# Editing a nanobody against a DUF2059 domain-containing protein

The target is a DUF2059 domain-containing protein from Bacteria candidate phyla.

Target sequence: MDIDYSKIEAELVEELALAGLPQPKREELLGKMLEALLKRIFMDTMERLGEKGMTEYESLIETEPSEAAVGKFLEEHIPNYGAFVQDIVDQFKKDIKAVAA

Starting nanobody, numbered sequentially along the chain: EVQLVESGGGLVQAGGSLRLSCAASGFTSSNDIFTWYRQAPGKEREWVAAIVSSAFIEYADSVKGRFTISRDNSKNTVYLQMNSLKPEDTAVYYCNVELDFLSPDSEEYWGQGTQVTVSS

Here is the predicted structure of the unmutated complex.
Amino acid sequence: MDIDYSKIEAELVEELALAGLPQPKREELLGKMLEALLKRIFMDTMERLGEKGMTEYESLIETEPSEAAVGKFLEEHIPNYGAFVQDIVDQFKKDIKAVAA
Amino acid sequence: EVQLVESGGGLVQAGGSLRLSCAASGFTSSNDIFTWYRQAPGKEREWVAAIVSSAFIEYADSVKGRFTISRDNSKNTVYLQMNSLKPEDTAVYYCNVELDFLSPDSEEYWGQGTQVTVSS
Repeated sequence: MDIDYSKIEAELVEELALAGLPQPKREELLGKMLEALLKRIFMDTMERLGEKGMTEYESLIETEPSEAAVGKFLEEHIPNYGAFVQDIVDQFKKDIKAVAA
Repeated sequence: EVQLVESGGGLVQAGGSLRLSCAASGFTSSNDIFTWYRQAPGKEREWVAAIVSSAFIEYADSVKGRFTISRDNSKNTVYLQMNSLKPEDTAVYYCNVELDFLSPDSEEYWGQGTQVTVSS
């Protein structure tokens, strides 16, 4: 799986205007956001895979696969997985902005 | 009873490496997220890295490329391999787990911490 979390971090800092916070508080908040995002990506991915796809995913993970093998599996089951994840990120940012307002 | 026990901390020279372990017990793993945090004296606790399902991983920008989080499900143990250590990495490192994070009954647990000291 090859999600560019560094780019996502930069977007969160910029779009939520976190640069004005003292660095310790900015890092704390960013960490909580990234953790929440990771959970949402996992949850939405499993939901999209469905019961059969989740079972196949669990079997794959038991083989201790390479990162590339996991990425290939996800792309095969969710065509254009990168766009799928980007949609999740976009909605996540929207939800955070609504709560922060 | 859920328990997390960190180990592997110590004193190391800048540029060196350490491998932290977080041995978890007392629960059946299902939709768990393990997170490493660190806290230096006088600073807020800092998120370092997280892992879901052995394959969904994220790192703080400050450690990306130097630290690797991984999980051995057979031992129910999460690791943090720390390479190219800098004095700025000096902190108490804490393991955290949130169990069943998809459930409203999810619970969060912390280990006791392990000290990492990087000398220049």

All structures and binding outcomes here are computed rather than measured.

## Design 1: Ala55Tyr

Ala55, in the binder's CDR2 loop, touches target Val70. I need a binder at least as good as the starting incumbent. Does Ala55Tyr clear that bar?

Prediction: Yes, and surpasses it, becoming the new incumbent. Tyr55 reaches target Ile61, Pro65, Glu67 and Val70 and hydrogen-bonds to the Pro65 backbone. The ring probably covers surface that alanine leaves bare.

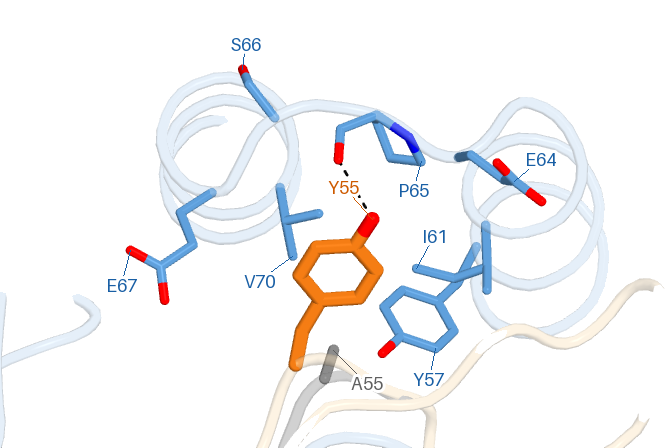
Ala55Tyr near target Ile61, Pro65 and Val70, with the old side chain gray, the new one orange and target residues blue. Only one of the repeated predictions is pictured each time, with dashes for its possible hydrogen bonds; the text goes by what most predictions agree on, which may be fewer bonds.

## Design 2: Phe56Trp/Phe101Glu

Phe56 in CDR2 sits against target Ile41, Phe42, Thr45 and Tyr57, while Phe101 in CDR3 meets target Lys39 and Phe42. Should I expect Phe56Trp/Phe101Glu to leave binding intact, or change it?

Prediction: Change it, much for the worse. No reliable bound arrangement emerges. Extra bulk at 56 or charge at 101 could be responsible.

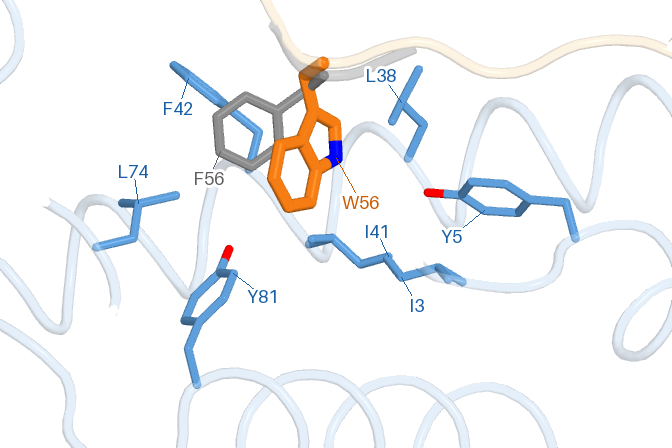
Phe56Trp, laid onto the earlier pose, beside target Leu38, Ile41 and Phe42.

## Design 3: Ser53Tyr/Glu58Ile

In CDR2, Ser53 touches target Phe42 and hydrogen-bonds to target Tyr57; Glu58 lies against target Tyr5, Leu34 and Leu38. Would Ser53Tyr/Glu58Ile be worth keeping?

Prediction: Not especially; binding barely changes, and the incumbent stays. Tyr53 adds target Ile61 but loses the hydrogen bond, while Ile58 keeps the same neighbors. A gain and a loss may cancel.

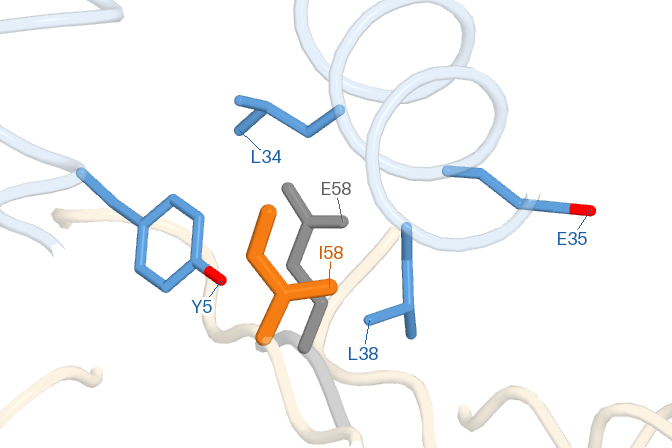
Glu58Ile beside target Tyr5, Leu34 and Leu38.

## Design 4: Ile51Thr/Tyr55Phe

Ile51 in CDR2 grazes target Leu38, and Tyr55 bonds to the backbone of target Pro65. Can I order Ile51Thr/Tyr55Phe without worrying about losing binding?

Prediction: Yes, binding should hold steady, though neither edit is adopted. Thr51 makes no lasting contact. Phe55 trades target Ile61 and Pro65 for Met1, Gly71, Leu74 and Tyr81, suggesting that the hydroxyl is dispensable.

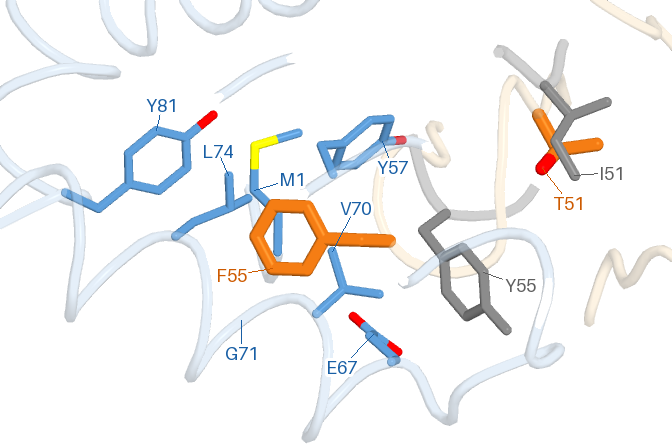
Ile51Thr/Tyr55Phe with target Met1, Val70, Leu74 and Tyr81.

## Design 5: Phe56Asn

Binder Phe56 occupies the largely hydrophobic patch around target Ile41 and Phe42. Is Phe56Asn at least as good as the incumbent?

Prediction: No, it falls far short. The nanobody has no convincing placement on the target. A small polar amide probably cannot replace the ring's packing.

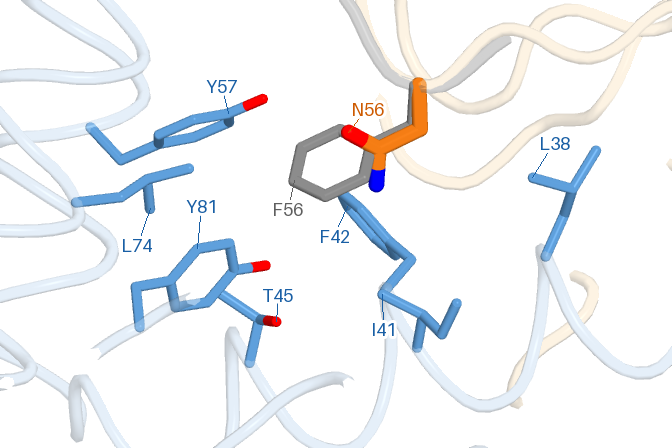
Phe56Asn with target Ile41, Phe42, Thr45 and Tyr57.

## Design 6: Phe101Arg

Binder Phe101 rests on target Lys39 and Phe42. Should Phe101Arg leave binding intact, or change it?

Prediction: Change it, greatly for the worse. The binder shifts, and Arg101 touches target Lys39 and Met43 but loses Phe42. The likely costs are lost aromatic packing and a positive charge beside lysine.

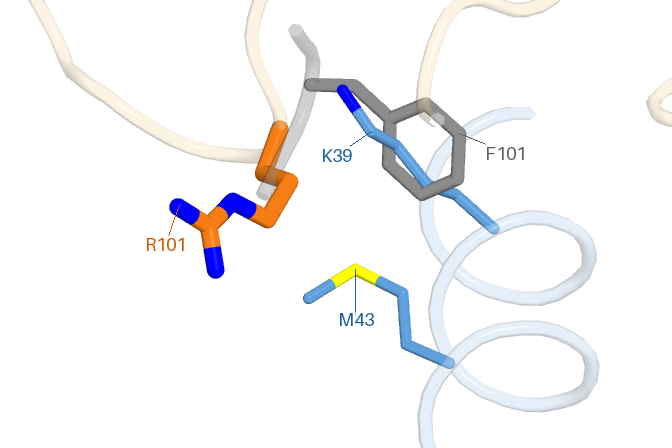
Phe101Arg near target Lys39 and Met43, with the old binder laid onto the new pose.

## Design 7: Tyr55Arg

Binder Tyr55 spans target Ile61, Pro65, Glu67 and Val70. If Tyr55Arg were adopted, would it be worth keeping?

Prediction: No, binding declines sharply, leaving no trustworthy complex to inspect. Despite nearby target Glu67, this patch seems to prefer a ring to a flexible, charged chain.

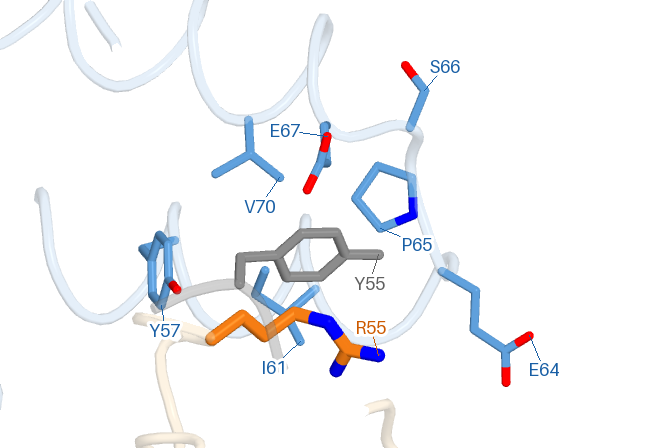
Tyr55Arg, laid onto the earlier pose, near target Pro65, Glu67 and Val70.

## Design 8: Ile51Pro

Binder Ile51 only brushes target Leu38. Can I order Ile51Pro without risking binding?

Prediction: No, binding likely drops steeply, and no dependable pose appears. So slight a contact does not explain this. Since threonine is tolerated here, proline may be distorting the backbone that supports CDR2.

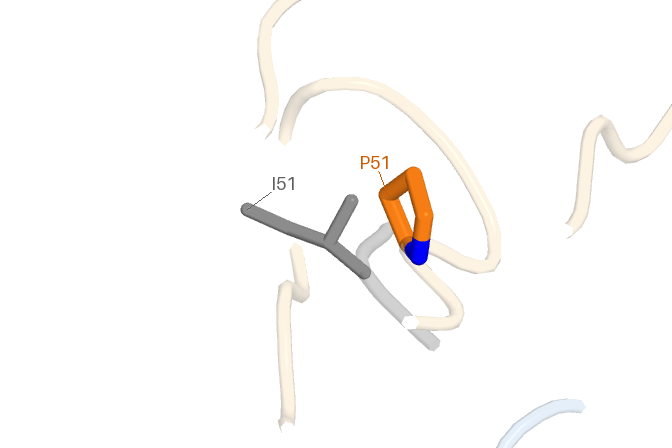
Ile51Pro, with no target residue close enough to draw.

## Design 9: Tyr55Ser

The binder's Tyr55 ring covers target Ile61, Pro65, Glu67 and Val70. Does Tyr55Ser meet the incumbent's standard?

Prediction: No, it falls short. Of those partners Ser55 keeps only Val70, while adding a hydrogen bond to target Tyr57. That bond apparently cannot repay the lost packing.

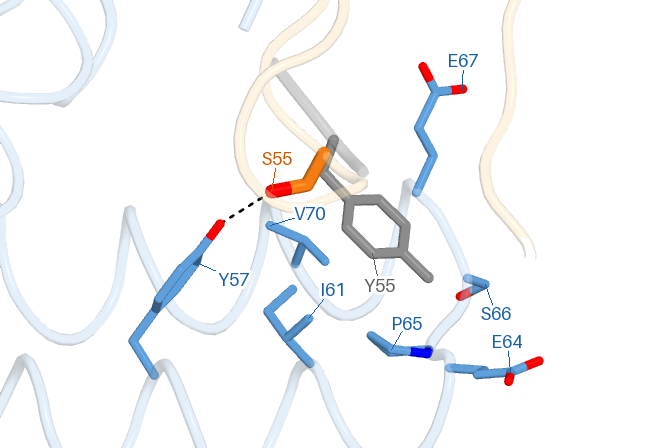
Tyr55Ser with target Tyr57, Pro65 and Val70.

## Design 10: Thr35Asn/Tyr55Phe

Thr35 in CDR1 scarcely reaches target Glu35, and binder Tyr55 hydrogen-bonds to target Pro65. Should I expect Thr35Asn/Tyr55Phe to preserve binding, or change it?

Prediction: Preserve it, so the incumbent stays. Asn35 hydrogen-bonds to target Glu35. Phe55 loses its hydrogen bond but keeps tyrosine's packing partners, again suggesting that the ring matters most.

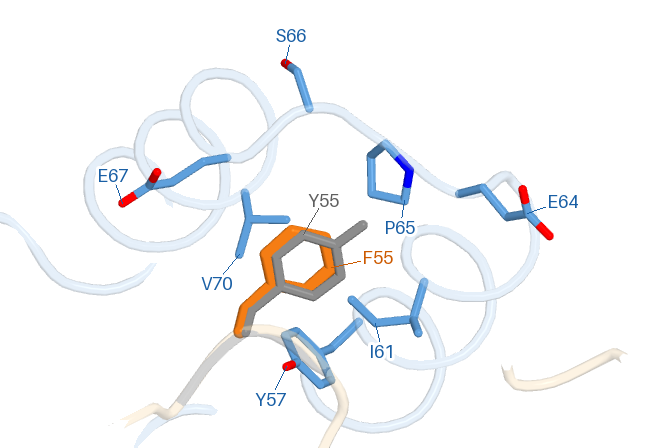
Tyr55Phe beside target Ile61, Pro65, Glu67 and Val70.

## Design 11: Glu58Val

Binder Glu58 lies against target Tyr5, Leu34 and Leu38. Would Glu58Val be worth keeping?

Prediction: Yes, binding improves, and Val58 joins Tyr55 in the incumbent. It touches the same residues, so the benefit probably comes from removing a charge from a greasy patch. Isoleucine's extra bulk, or the accompanying Ser53Tyr, may have masked that benefit in design 3.

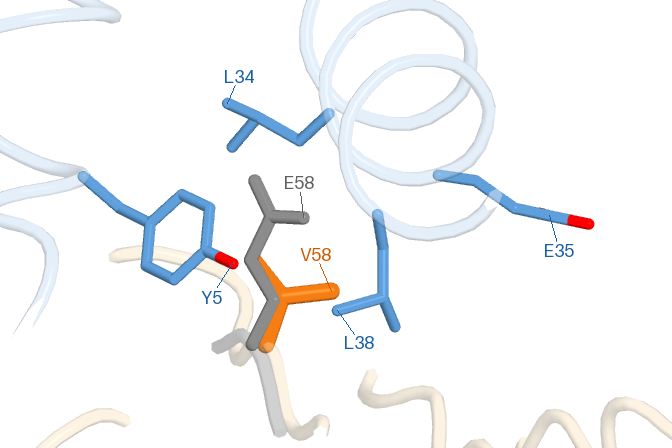
Glu58Val with target Tyr5, Leu34 and Leu38.

## Design 12: Phe56Met/Phe101Leu

Binder Phe56 now contacts target Leu38, Ile41, Phe42 and Tyr57; binder Phe101 meets target Lys39 and Phe42. Can I order Phe56Met/Phe101Leu without losing binding?

Prediction: No, binding likely drops a long way. Met56 retains only Leu38 and Ile41, while Leu101 keeps its partners. Hydrophobicity alone seems insufficient, though the two edits' effects cannot be separated.

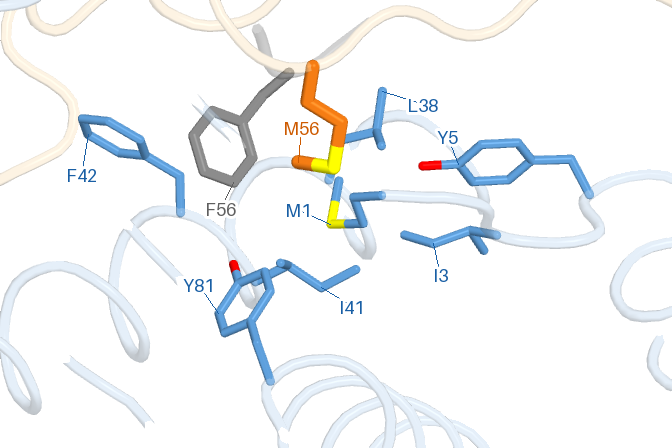
Phe56Met near target Leu38, Ile41 and Phe42.

## Design 13: Tyr55Thr/Ile57Leu

In this incumbent, Tyr55 touches target Glu67 and Val70, and its CDR2 neighbor Ile57 skims target Tyr5 and Leu38. Does Tyr55Thr/Ile57Leu at least match it?

Prediction: No, it falls short. Like serine, Thr55 touches target Val70 and hydrogen-bonds to target Tyr57. Leu57 stays peripheral, making the missing ring the likelier, though unproven, cause.

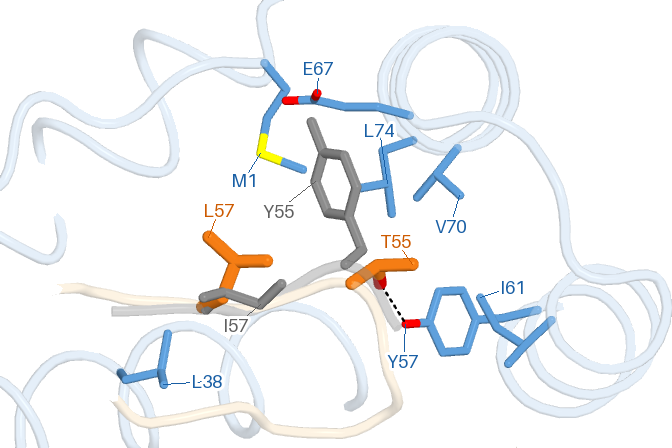
Tyr55Thr/Ile57Leu with target Leu38, Tyr57, Glu67 and Val70.

## Design 14: Phe56Asn

With Val58 in place, binder Phe56 nestles among target Leu38, Ile41, Phe42 and Tyr57. Should Phe56Asn leave binding intact in this setting, or change it?

Prediction: Change it, far for the worse. Asn56 holds on to Leu38 alone, supporting the idea that this site needs a large nonpolar ring.

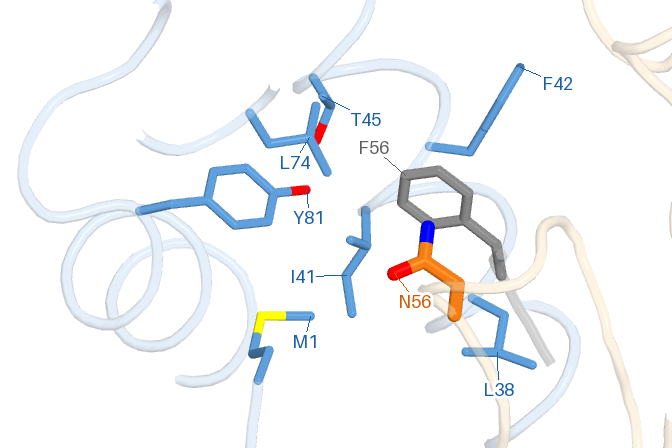
Phe56Asn beside target Leu38, Ile41 and Phe42.

## Design 15: Val58Thr

Binder Val58 contacts target Tyr5, Leu34 and Leu38. Would Val58Thr be worth adopting?

Prediction: Not especially; binding barely changes, and valine stays. Thr58 keeps Tyr5 and Leu38 but loses Leu34. A compact, uncharged side chain appears sufficient, even with a hydroxyl.

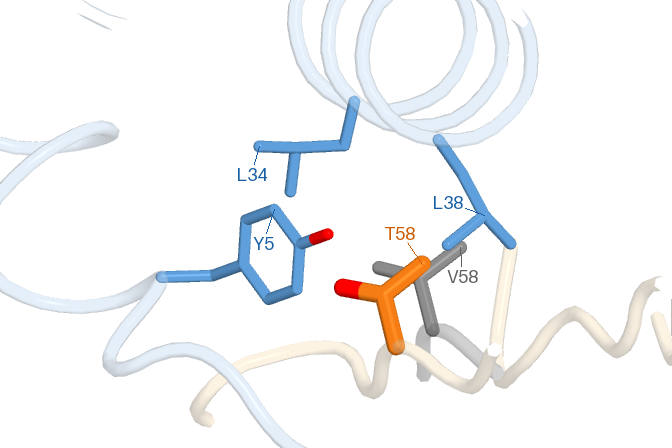
Val58Thr against target Tyr5, Leu34 and Leu38.

## Design 16: Thr35Gln/Ser54Val

Binder Thr35 makes glancing contact with target Glu35, as does CDR2's Ser54 with target Ile61. Can I order Thr35Gln/Ser54Val without worrying about binding?

Prediction: Yes, binding should improve, and both edits enter the incumbent. Gln35 packs against and hydrogen-bonds to target Glu35, while Val54 meets target Ser66 and Glu67. The binder's rings gain too: Tyr55 adds target Gly71 and Tyr81, and Phe56 adds target Leu74. Either edit, or both, may be responsible.

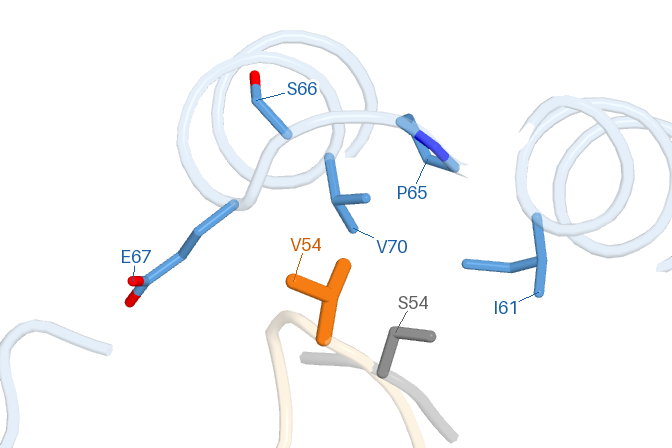
Ser54Val near target Ile61, Ser66 and Glu67.

## Design 17: Leu102Met

Leu102 in CDR3 leans on target Phe42 and Met43. I need binding at least as good as the incumbent's. Does Leu102Met deliver?

Prediction: Yes, it matches the incumbent without replacing it. Met102 keeps both contacts, so either hydrophobic chain seems to serve.

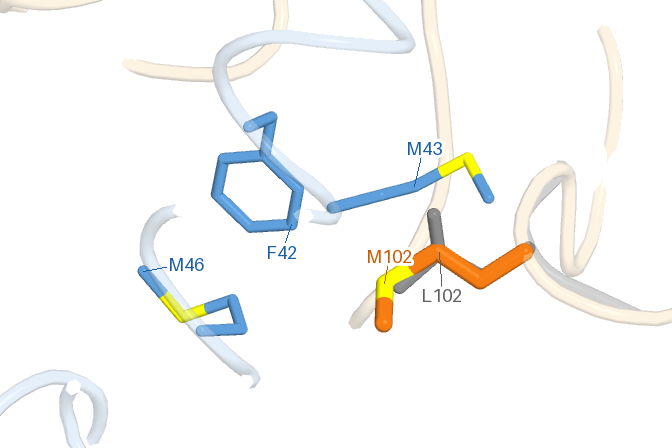
Leu102Met with target Phe42, Met43 and Met46.

## Design 18: Phe56His

Binder Phe56 is surrounded by target Leu38, Ile41, Phe42, Thr45, Tyr57 and Leu74. Should I expect Phe56His to leave binding intact, or change it?

Prediction: Change it, much for the worse. His56 hydrogen-bonds to target Tyr5 and Tyr81 but packs only against Ile41. A smaller, polar ring apparently gives up more than those bonds return.

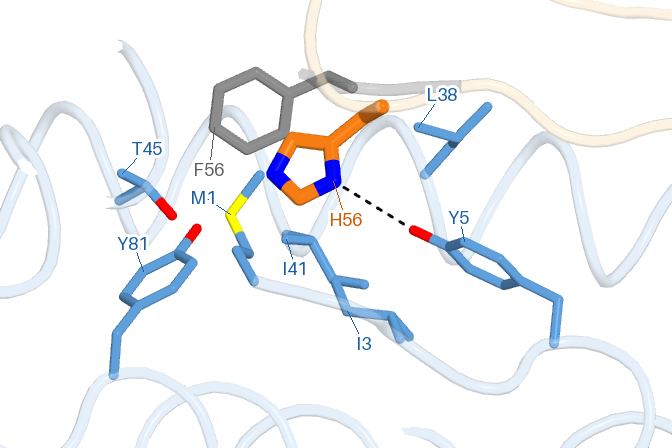
Phe56His among target Tyr5, Ile41 and Tyr81.

## Design 19: Ile33Thr

Ile33 in CDR1 rests against target Lys39. If Ile33Thr were adopted, would it be worth keeping?

Prediction: No, binding declines severely. Thr33 still touches Lys39, so local contacts do not explain the drop. Binder Val54 loses target Ser66 and Glu67, which may reflect a wider change in fit.

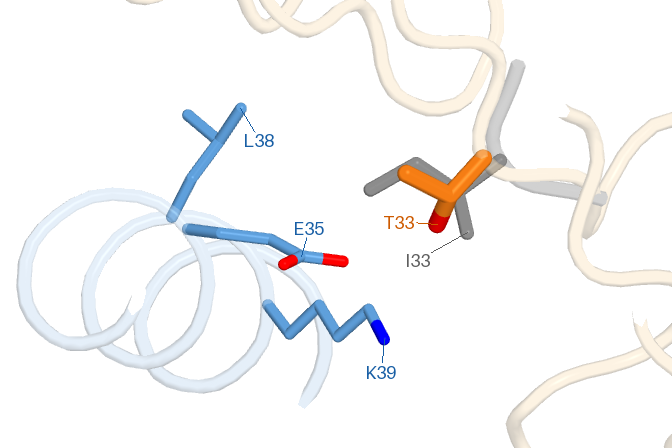
Ile33Thr beside target Glu35, Leu38 and Lys39.

## Thr35Gln/Ser54Val/Ala55Tyr/Glu58Val

Design 16 is the best overall. It has a confidently modelled interface and is predicted to bind far better than the starting nanobody.

Final sequence: EVQLVESGGGLVQAGGSLRLSCAASGFTSSNDIFQWYRQAPGKEREWVAAIVSVYFIVYADSVKGRFTISRDNSKNTVYLQMNSLKPEDTAVYYCNVELDFLSPDSEEYWGQGTQVTVSS

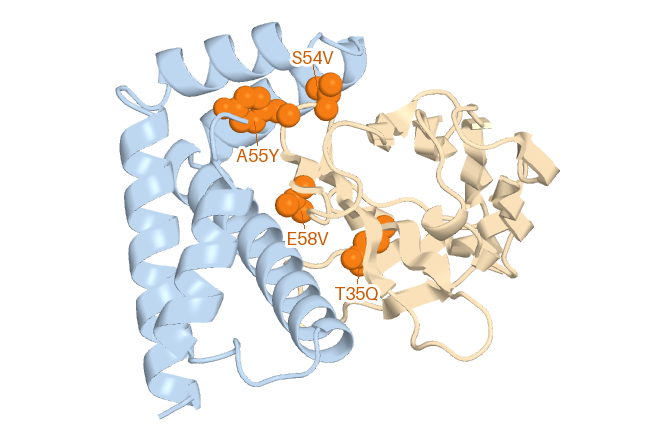
The whole final complex, with the target pale blue, the binder pale orange and side chains that differ from the start as orange spheres.

## What this target wants

The predictions favor an aromatic core on the target's helices. Binder position 56 wants phenylalanine against target Leu38, Ile41 and Phe42. Position 55 wants tyrosine or phenylalanine near target Val70. Binder Phe101 and Ile33, both beside target Lys39, are best retained.

Around that core, binder position 58 favors compact, uncharged valine or threonine, and 102 accepts leucine or methionine. Binder Gln35 and Val54 are favored as a pair, reaching target Glu35 and the Ser66 region respectively.

The predictions argue against polar replacements at binder positions 56 and 33, arginine at 55 or 101, small side chains at 55, and proline at 51. Above all, they discourage trading the packing of a well-placed ring for a new hydrogen bond.